The surface covered by the binder combined one face of a helix near the target's N-terminus with neighbouring strands and loops, placing hydrophobic side chains among charged ones. The target was a hypoxanthine phosphoribosyltransferase from Bacteroidota, a purine salvage enzyme, and the binder was a nanobody.

Target sequence: MIKIKDKEFVPFISAEEIDIRLKALGAQISKDFKNDNPIIIGVLNGAFMFLSDLAKYLDIPTEISFMKVASYVGTDSKGEVTDLIGLESDLLNRRVIVVEDIIDTGLSMTHLLKTINTKNPKSVSVATLLYKPDALRYNVEVDYIGFEIENKFVVGYGLDYDGQGRNIPSIYQLK

Starting nanobody: QVQLQESGGGLVQAGGSLRLSCAASGNIYSFDTMGWYRQAPGKEREFVAAITEYGSTNYADSVKGRFTISRDNAKNTVYLQMNSLKPEDTAVYYCASIPRMYWGQGTQVTVSS

Computed backbone of the complex, before any changes:
Amino acid sequence: MIKIKDKEFVPFISAEEIDIRLKALGAQISKDFKNDNPIIIGVLNGAFMFLSDLAKYLDIPTEISFMKVASYVGTDSKGEVTDLIGLESDLLNRRVIVVEDIIDTGLSMTHLLKTINTKNPKSVSVATLLYKPDALRYNVEVDYIGFEIENKFVVGYGLDYDGQGRNIPSIYQLK
Amino acid sequence: QVQLQESGGGLVQAGGSLRLSCAASGNIYSFDTMGWYRQAPGKEREFVAAITEYGSTNYADSVKGRFTISRDNAKNTVYLQMNSLKPEDTAVYYCASIPRMYWGQGTQVTVSS
């Protein structure tokens, strides 16, 4: 059991479970993208541990990149979003795999996919460590799923509660 | 609609062996990871072993070297060969499929001293 502020979390998915599942995902991605030299893009901060460990199981040439979605609100650009802090790779005609820590409603992924598609990639695939199918509200195709989970709050393995828990090497769920 | 049915549990003396089977039926995705978990009375369910569709395996430290997971894709069946059994291996053993986390009903393994 872990306490973060007023909330208690219990063990849910062990580091060993995560590792064997990532071997399976890595092998499947390596098969599906053989000879394609895909660009793998991790969405910060949450996907840092997932992508880092998944990359060890990608048995094909790849390019690894990260990005962070940012919002910009200014007097002349009210509501405008500056989406791609840190993305330095040219996506033109590339096969792209976007890697997230969790997809629940699909809203953030929908916005991210729109932005990535403005860069004219050859294809865009979505990989997520955690997927909440019962929370989904937007039409997002998820191509690679670590674990389907119930609509409960989780921390660890890159996911946080109020800035804490990202460095826990396994996944805990709210009690 | 995935159904998982465990079998092969029972009573065995310490140092003995058992082989658990898990028959899977229904709509199983081709790259599902299959696993074994166990739960002793008064404890949390814990990971034991898993095997990918590609044959890669992983084990909990407490069973490494004693247990072997395998699968027969033609029969949609996963096995757990348990050797050198100890009283602390006493638990209900569950088969599971990933990512959707379907569970079987469990099979009791009891290791007497």

Numbering runs sequentially along each chain, without an antibody scheme. All structures and binding effects here were computed, and only experiments could confirm them. Each variant was made from the template, the best design up to that point, and compared with it.

The first variant changed Y to S at position 29, in CDR1. The starting design had no reliable placement on the target, so Y29 had no contacts to assign. Predicted binding was stronger, and this variant became the template. The nanobody now took a defined position, yet S29 made no consistent contact with the target. Removing the ring may have helped indirectly, through the shape of the loop.

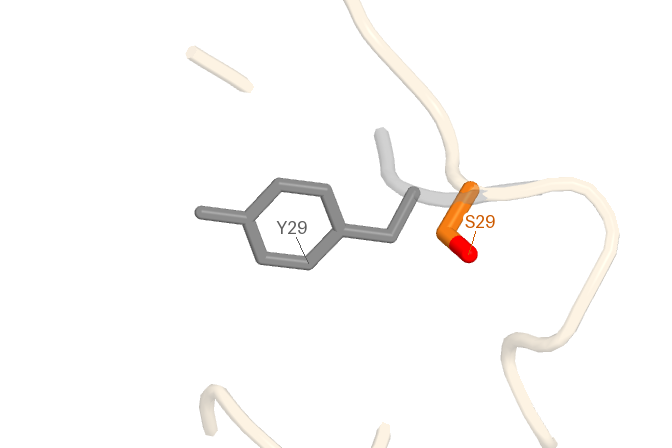
Y to S at position 29, with no target residue near enough to draw; close-ups show the old side chain in gray, the new in orange and target residues in blue. Dashes in these pictures mark polar contacts in a single prediction; the text follows the consensus of the predictions, so the two can differ.

The next variant paired N to K at position 58, in CDR2, with M to R at position 101, in CDR3. N58 had hydrogen-bonded to the backbone of target E16 and rested against target I20, while M101 had only grazed target E148. Computed binding was essentially unchanged, and the template stayed. K58 formed a salt bridge with target D19, and R101 formed one with target E148. Binder R100 left E148 and engaged target F12 and I13, and binder E44 reached target V10. These gains were apparently offset by the loss of the N58 hydrogen bond, another from binder T33 to target R21, and the contact of binder T52 with target A24.

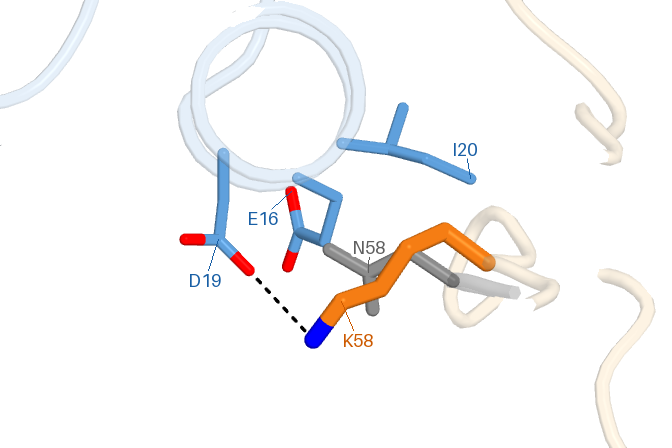
N to K at position 58, beside target E16, D19 and I20.

N to K at position 58 was then made alone, again replacing the amide that bonded to the backbone of target E16. This variant ranked far lower and could not be placed reliably. Lysine probably could not reproduce the short, directional bond of asparagine. The comparison also suggested that R101 had been compensating for K58 in the preceding variant.

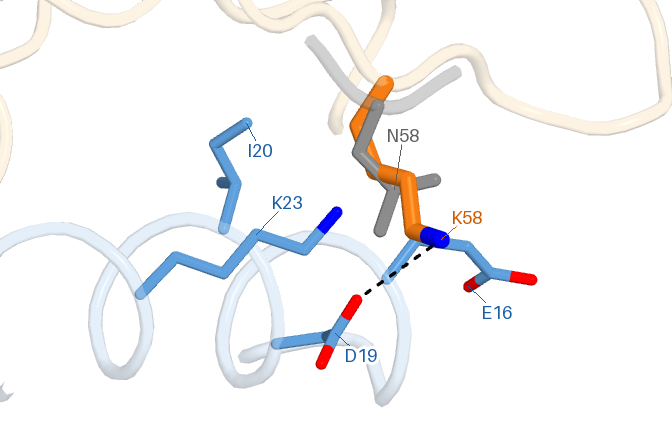
N to K at position 58, with target E16, D19, I20 and K23.

Another variant combined E to S at position 53, in CDR2, with N to K at position 58. E53 had no regular partner, whereas N58 touched target E16 and I20. Predicted binding was weaker, and the binding geometry was uncertain. The drop was smaller than with K58 alone, a difference the contacts did not explain.

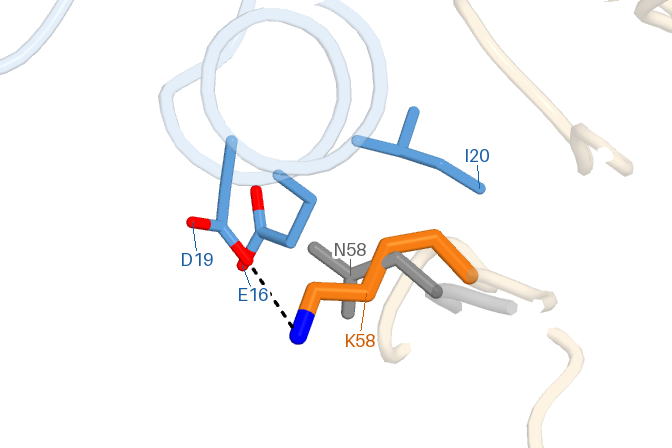
N to K at position 58, shown against target E16, D19 and I20.

S to R at position 30, in CDR1, was also tried with N to K at position 58. S30 had made no lasting contact, while N58 held the target helix at E16 and I20. The pair was predicted to destabilize the complex greatly, and no dependable arrangement emerged. Since K58 alone had a similar effect, this said little about R30.

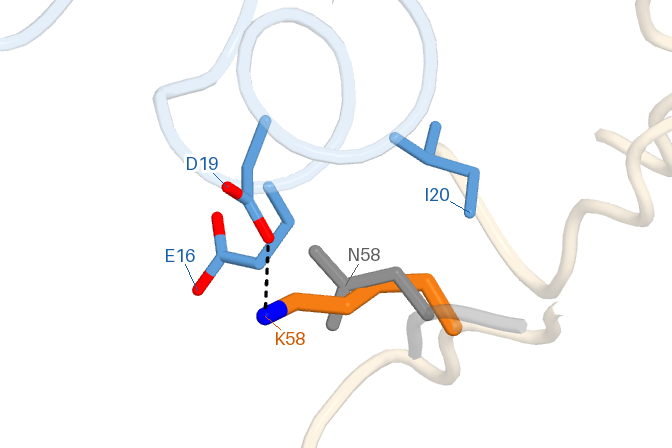
N to K at position 58, near target E16, D19 and I20.

T to R at position 33, in CDR1, came with N to F at position 58. Both old residues had made hydrogen bonds, T33 to target R21 and N58 to the backbone of target E16. Computed binding went down sharply, leaving the nanobody without a clear position. R33 would have brought positive charge close to R21, and phenylalanine has no side-chain group to replace the amide's bond. Either could have been responsible.

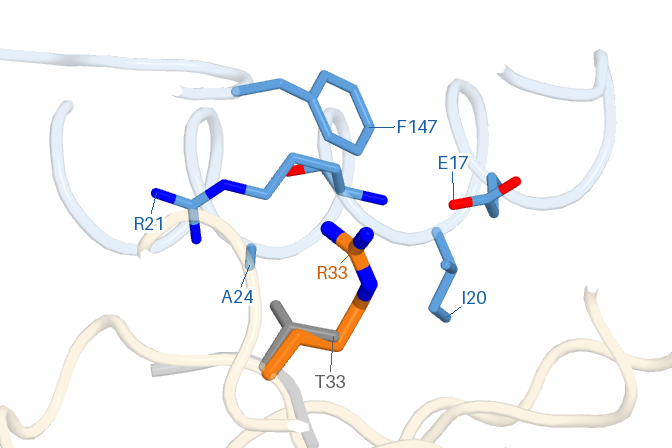
T to R at position 33, overlaid on the template's pose, with target E17, I20, R21, A24 and F147.

The following variant carried S to I at position 56, in CDR2, and P to G at position 99, in CDR3. S56 had brushed target I20 and K23. P99 had nestled against target R21, I145 and F147, with a hydrogen bond between its backbone and that of target E148. The variant was predicted to bind much more weakly and had no settled orientation. Glycine removed both the ring's contact surface and its restraint on the loop, a plausible cause, although I56 may have contributed.

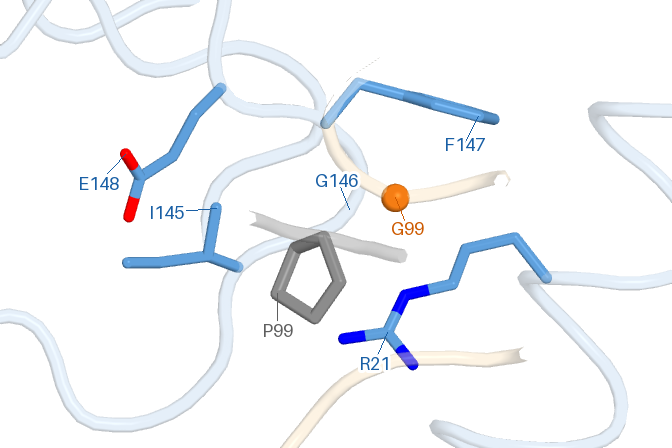
P to G at position 99, with target R21, I145, G146, F147 and E148.

S to R at position 30 was next made by itself, at a site with no persistent target contact. Predicted binding was much weaker, and the complex was poorly defined. No lost contact accounted for this, but a long, charged side chain may have disturbed CDR1 or its approach to the target.

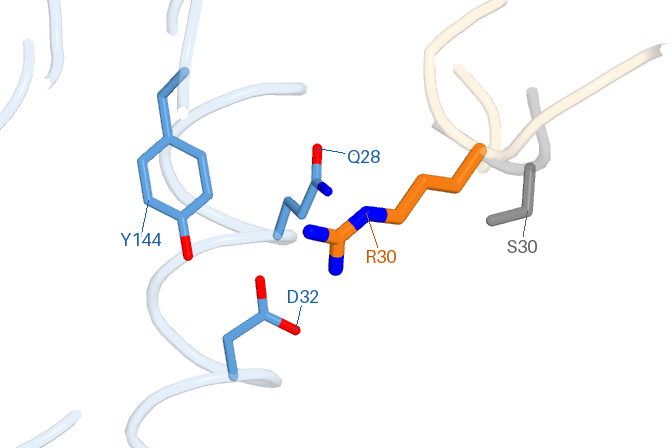
S to R at position 30, overlaid on the template's pose, with target Q28, D32 and Y144.

S to Y at position 29 was combined with D to P at position 32, both in CDR1. Neither old residue had consistently touched the target. The variant ranked far below the template and lacked a trustworthy placement. It restored the tyrosine of the starting design, which had the same problem, so any additional effect of proline could not be separated.

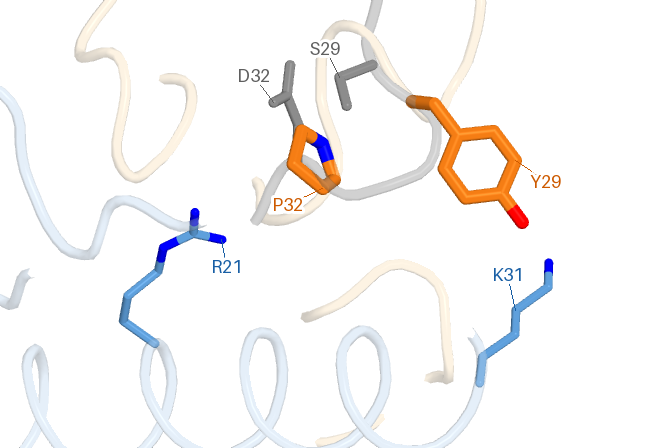
S to Y at position 29 and D to P at position 32, overlaid on the template's pose, with target R21 and K31.

S to Y at position 29 was also paired with T to L at position 52, in CDR2. S29 had no regular partner, but T52 had lain against target I20 and A24. Computed binding fell steeply, with no clear docking position. Leucine may have crowded the helix, though the return of Y29 was an equally possible cause.

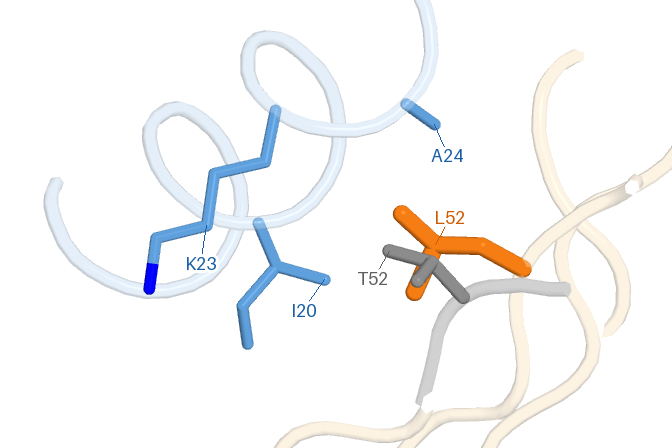
T to L at position 52, beside target I20, K23 and A24.

Two adjacent CDR2 substitutions followed, T to S at position 57 and N to D at position 58. T57 had lightly touched target I20 and K23, and N58 had bonded to the backbone of target E16. Together they were predicted to destabilize the complex severely, and its geometry was unresolved. Aspartate keeps the size of asparagine but loses its hydrogen-bond donor, and it would put negative charge near target E16 and D19. That seemed a likelier cause than S57, although neither was tested alone.

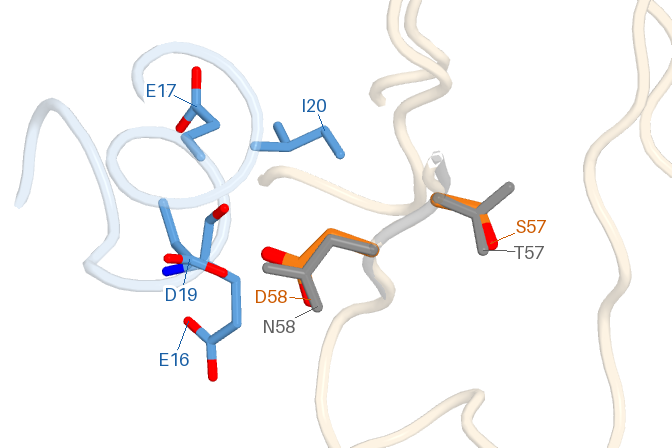
T to S at position 57 and N to D at position 58, overlaid on the template's pose, with target E16, E17, D19 and I20.

T to V at position 33 was then joined with M to R at position 101. T33 had hydrogen-bonded to target R21, and M101 had sat at the edge of target E148. Predicted binding was much stronger, and this variant became the template, carrying S29, V33 and R101 forward. V33 lightly touched target I20, R21 and A24, while R101 lay along target E148 and formed a salt bridge with it. As in the earlier variant with R101, binder R100 left E148, bonded to the backbone of target F12 and met target I13, and binder E44 reached target V10. Binder T52 and Y54 lost their contacts with target A24 and A27, respectively.

The recurring pattern suggested that R101 took over E148 and freed R100 to engage the neighbouring strand, this time with N58 intact. Valine, similar in shape to threonine but nonpolar, may have suited the helix face. The contribution of each substitution was not isolated.

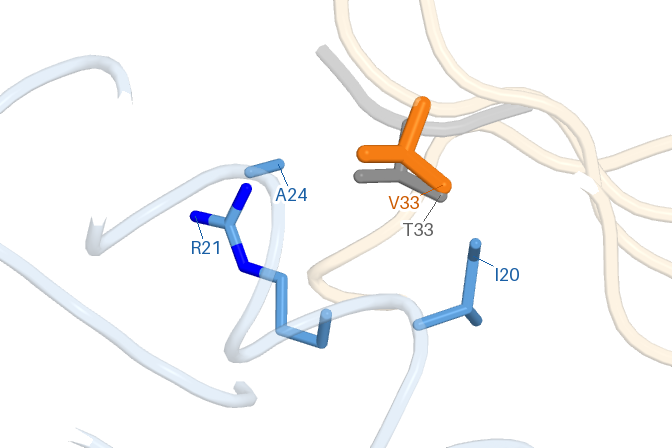
T to V at position 33, with target I20, R21 and A24.

The next variant introduced A to P at position 50 and N to H at position 58, both in CDR2. A50 had rested on target I20, and N58 had contacted target E16 and I20 while keeping its hydrogen bond. It was predicted to bind far more weakly and could not be positioned with confidence. Proline may have distorted the binder's strand, or the histidine ring may have fitted poorly where the amide had been.

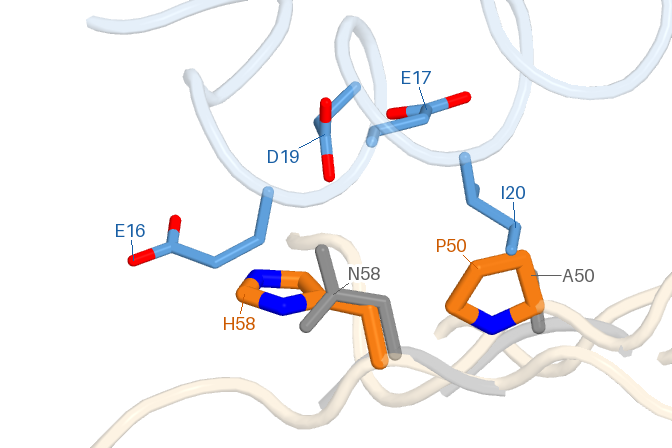
A to P at position 50 and N to H at position 58, overlaid on the template's pose, with target E16, E17, D19 and I20.

V to T at position 33 accompanied P to H at position 99. V33 had skimmed the target helix, while P99 had pressed against target R21 and F147 and bonded to the backbone of target E148. This variant ranked much lower, with no reliable binding arrangement. Threonine had been compatible with a defined complex in the earlier template, so the loss of proline was the more likely cause.

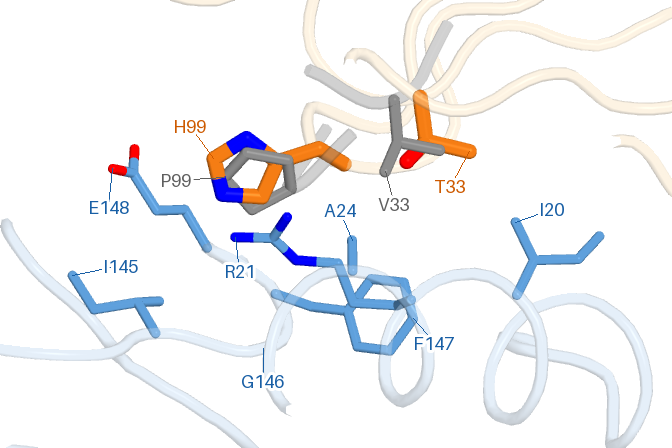
V to T at position 33 and P to H at position 99, with target I20, R21, A24, F147 and E148 among the residues drawn.

P to R at position 99 was made alone, replacing the ring seated against target R21 and F147. Computed binding dropped heavily, and the placement was again uncertain. Arginine could have been repelled by R21, but the results with glycine and histidine were consistent with a broader need for proline's compact, rigid shape.

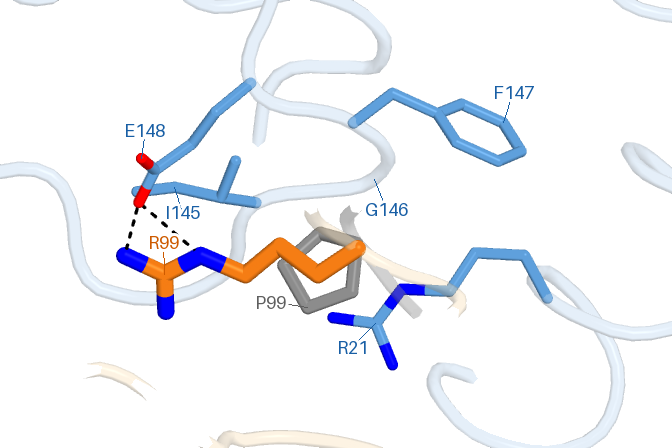
P to R at position 99, near target R21, I145, G146, F147 and E148.

Within CDR3, I to G at position 98 was paired with R to E at position 101. I98 had leaned on target R21 and F147, and R101 had made the salt bridge to target E148. Predicted binding was far weaker. G98 only grazed R21, and E101 placed a negative charge beside E148. Binder P99 lost its backbone hydrogen bond, and binder E44 left target V10. A new salt bridge from binder D32 to target R21 and a contact between binder Y54 and target A27 did not make up for this. Lost packing and charge repulsion probably both contributed.

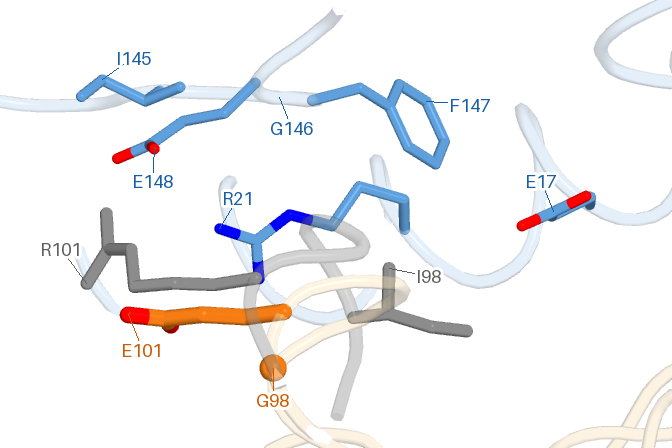
I to G at position 98 and R to E at position 101, with target E17, R21, F147 and E148 among the residues drawn.

T to M at position 52 replaced a short side chain that touched target I20. The variant was predicted to bind much more weakly. M52 instead reached target K23 and A24, and the nanobody shifted. Binder D32 gained a salt bridge with target R21, and binder F47 moved from target E17 to I20. Binder Y37 lost its hydrogen bond to target E17, and binder E44 lost target V10. The longer side chain seemed to gain local contacts at the cost of displacing the framework.

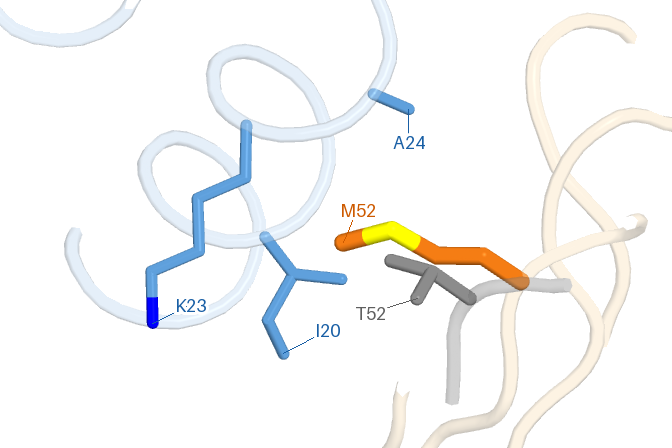
T to M at position 52, with target I20, K23 and A24.

The best design overall carried Y to S at position 29, T to V at position 33 and M to R at position 101. It ranked far higher than the starting nanobody, and its interface was predicted with confidence.

Final nanobody: QVQLQESGGGLVQAGGSLRLSCAASGNISSFDVMGWYRQAPGKEREFVAAITEYGSTNYADSVKGRFTISRDNAKNTVYLQMNSLKPEDTAVYYCASIPRRYWGQGTQVTVSS

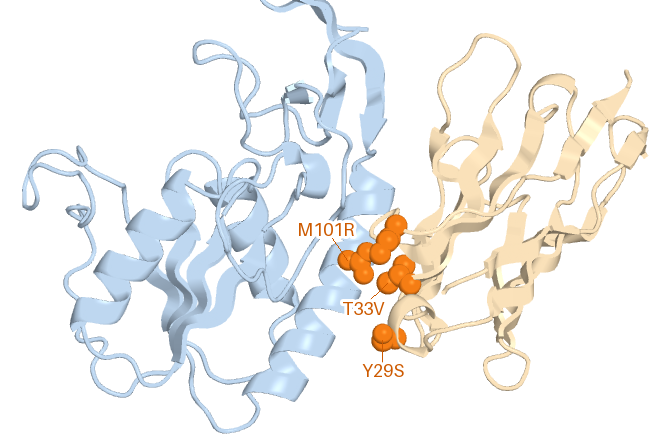
The final complex, with the target in pale blue, the binder in pale orange and side chains that differ from the start as orange spheres.

The predictions favored a CDR3 that combined close packing with positive charge. Binder I98 and a rigid P99 covered target R21 and F147, and P99 bonded to the backbone of target E148. Binder R100 formed a salt bridge with target E17, bonded to the backbone of target F12 and touched target I13 and F147, while binder R101 paired with target E148.

Along the target helix, the predictions favored compact side chains: binder A50 and T52 against target I20, V33 nearby, and an amide at position 58 for the backbone of target E16. In the binder's framework, Y37 hydrogen-bonded to target E17, F47 covered target E16 and E17, and E44 met target V10. Binder D61 remained near the like charge of target E16, and no variant tested that position.

Small serines were preferred at binder positions 29 and 30, despite their lack of steady contacts. The predictions argued against adding bulk there or at position 52, replacing N58 or P99, and combining a stripped side chain at position 98 with an acidic one at position 101.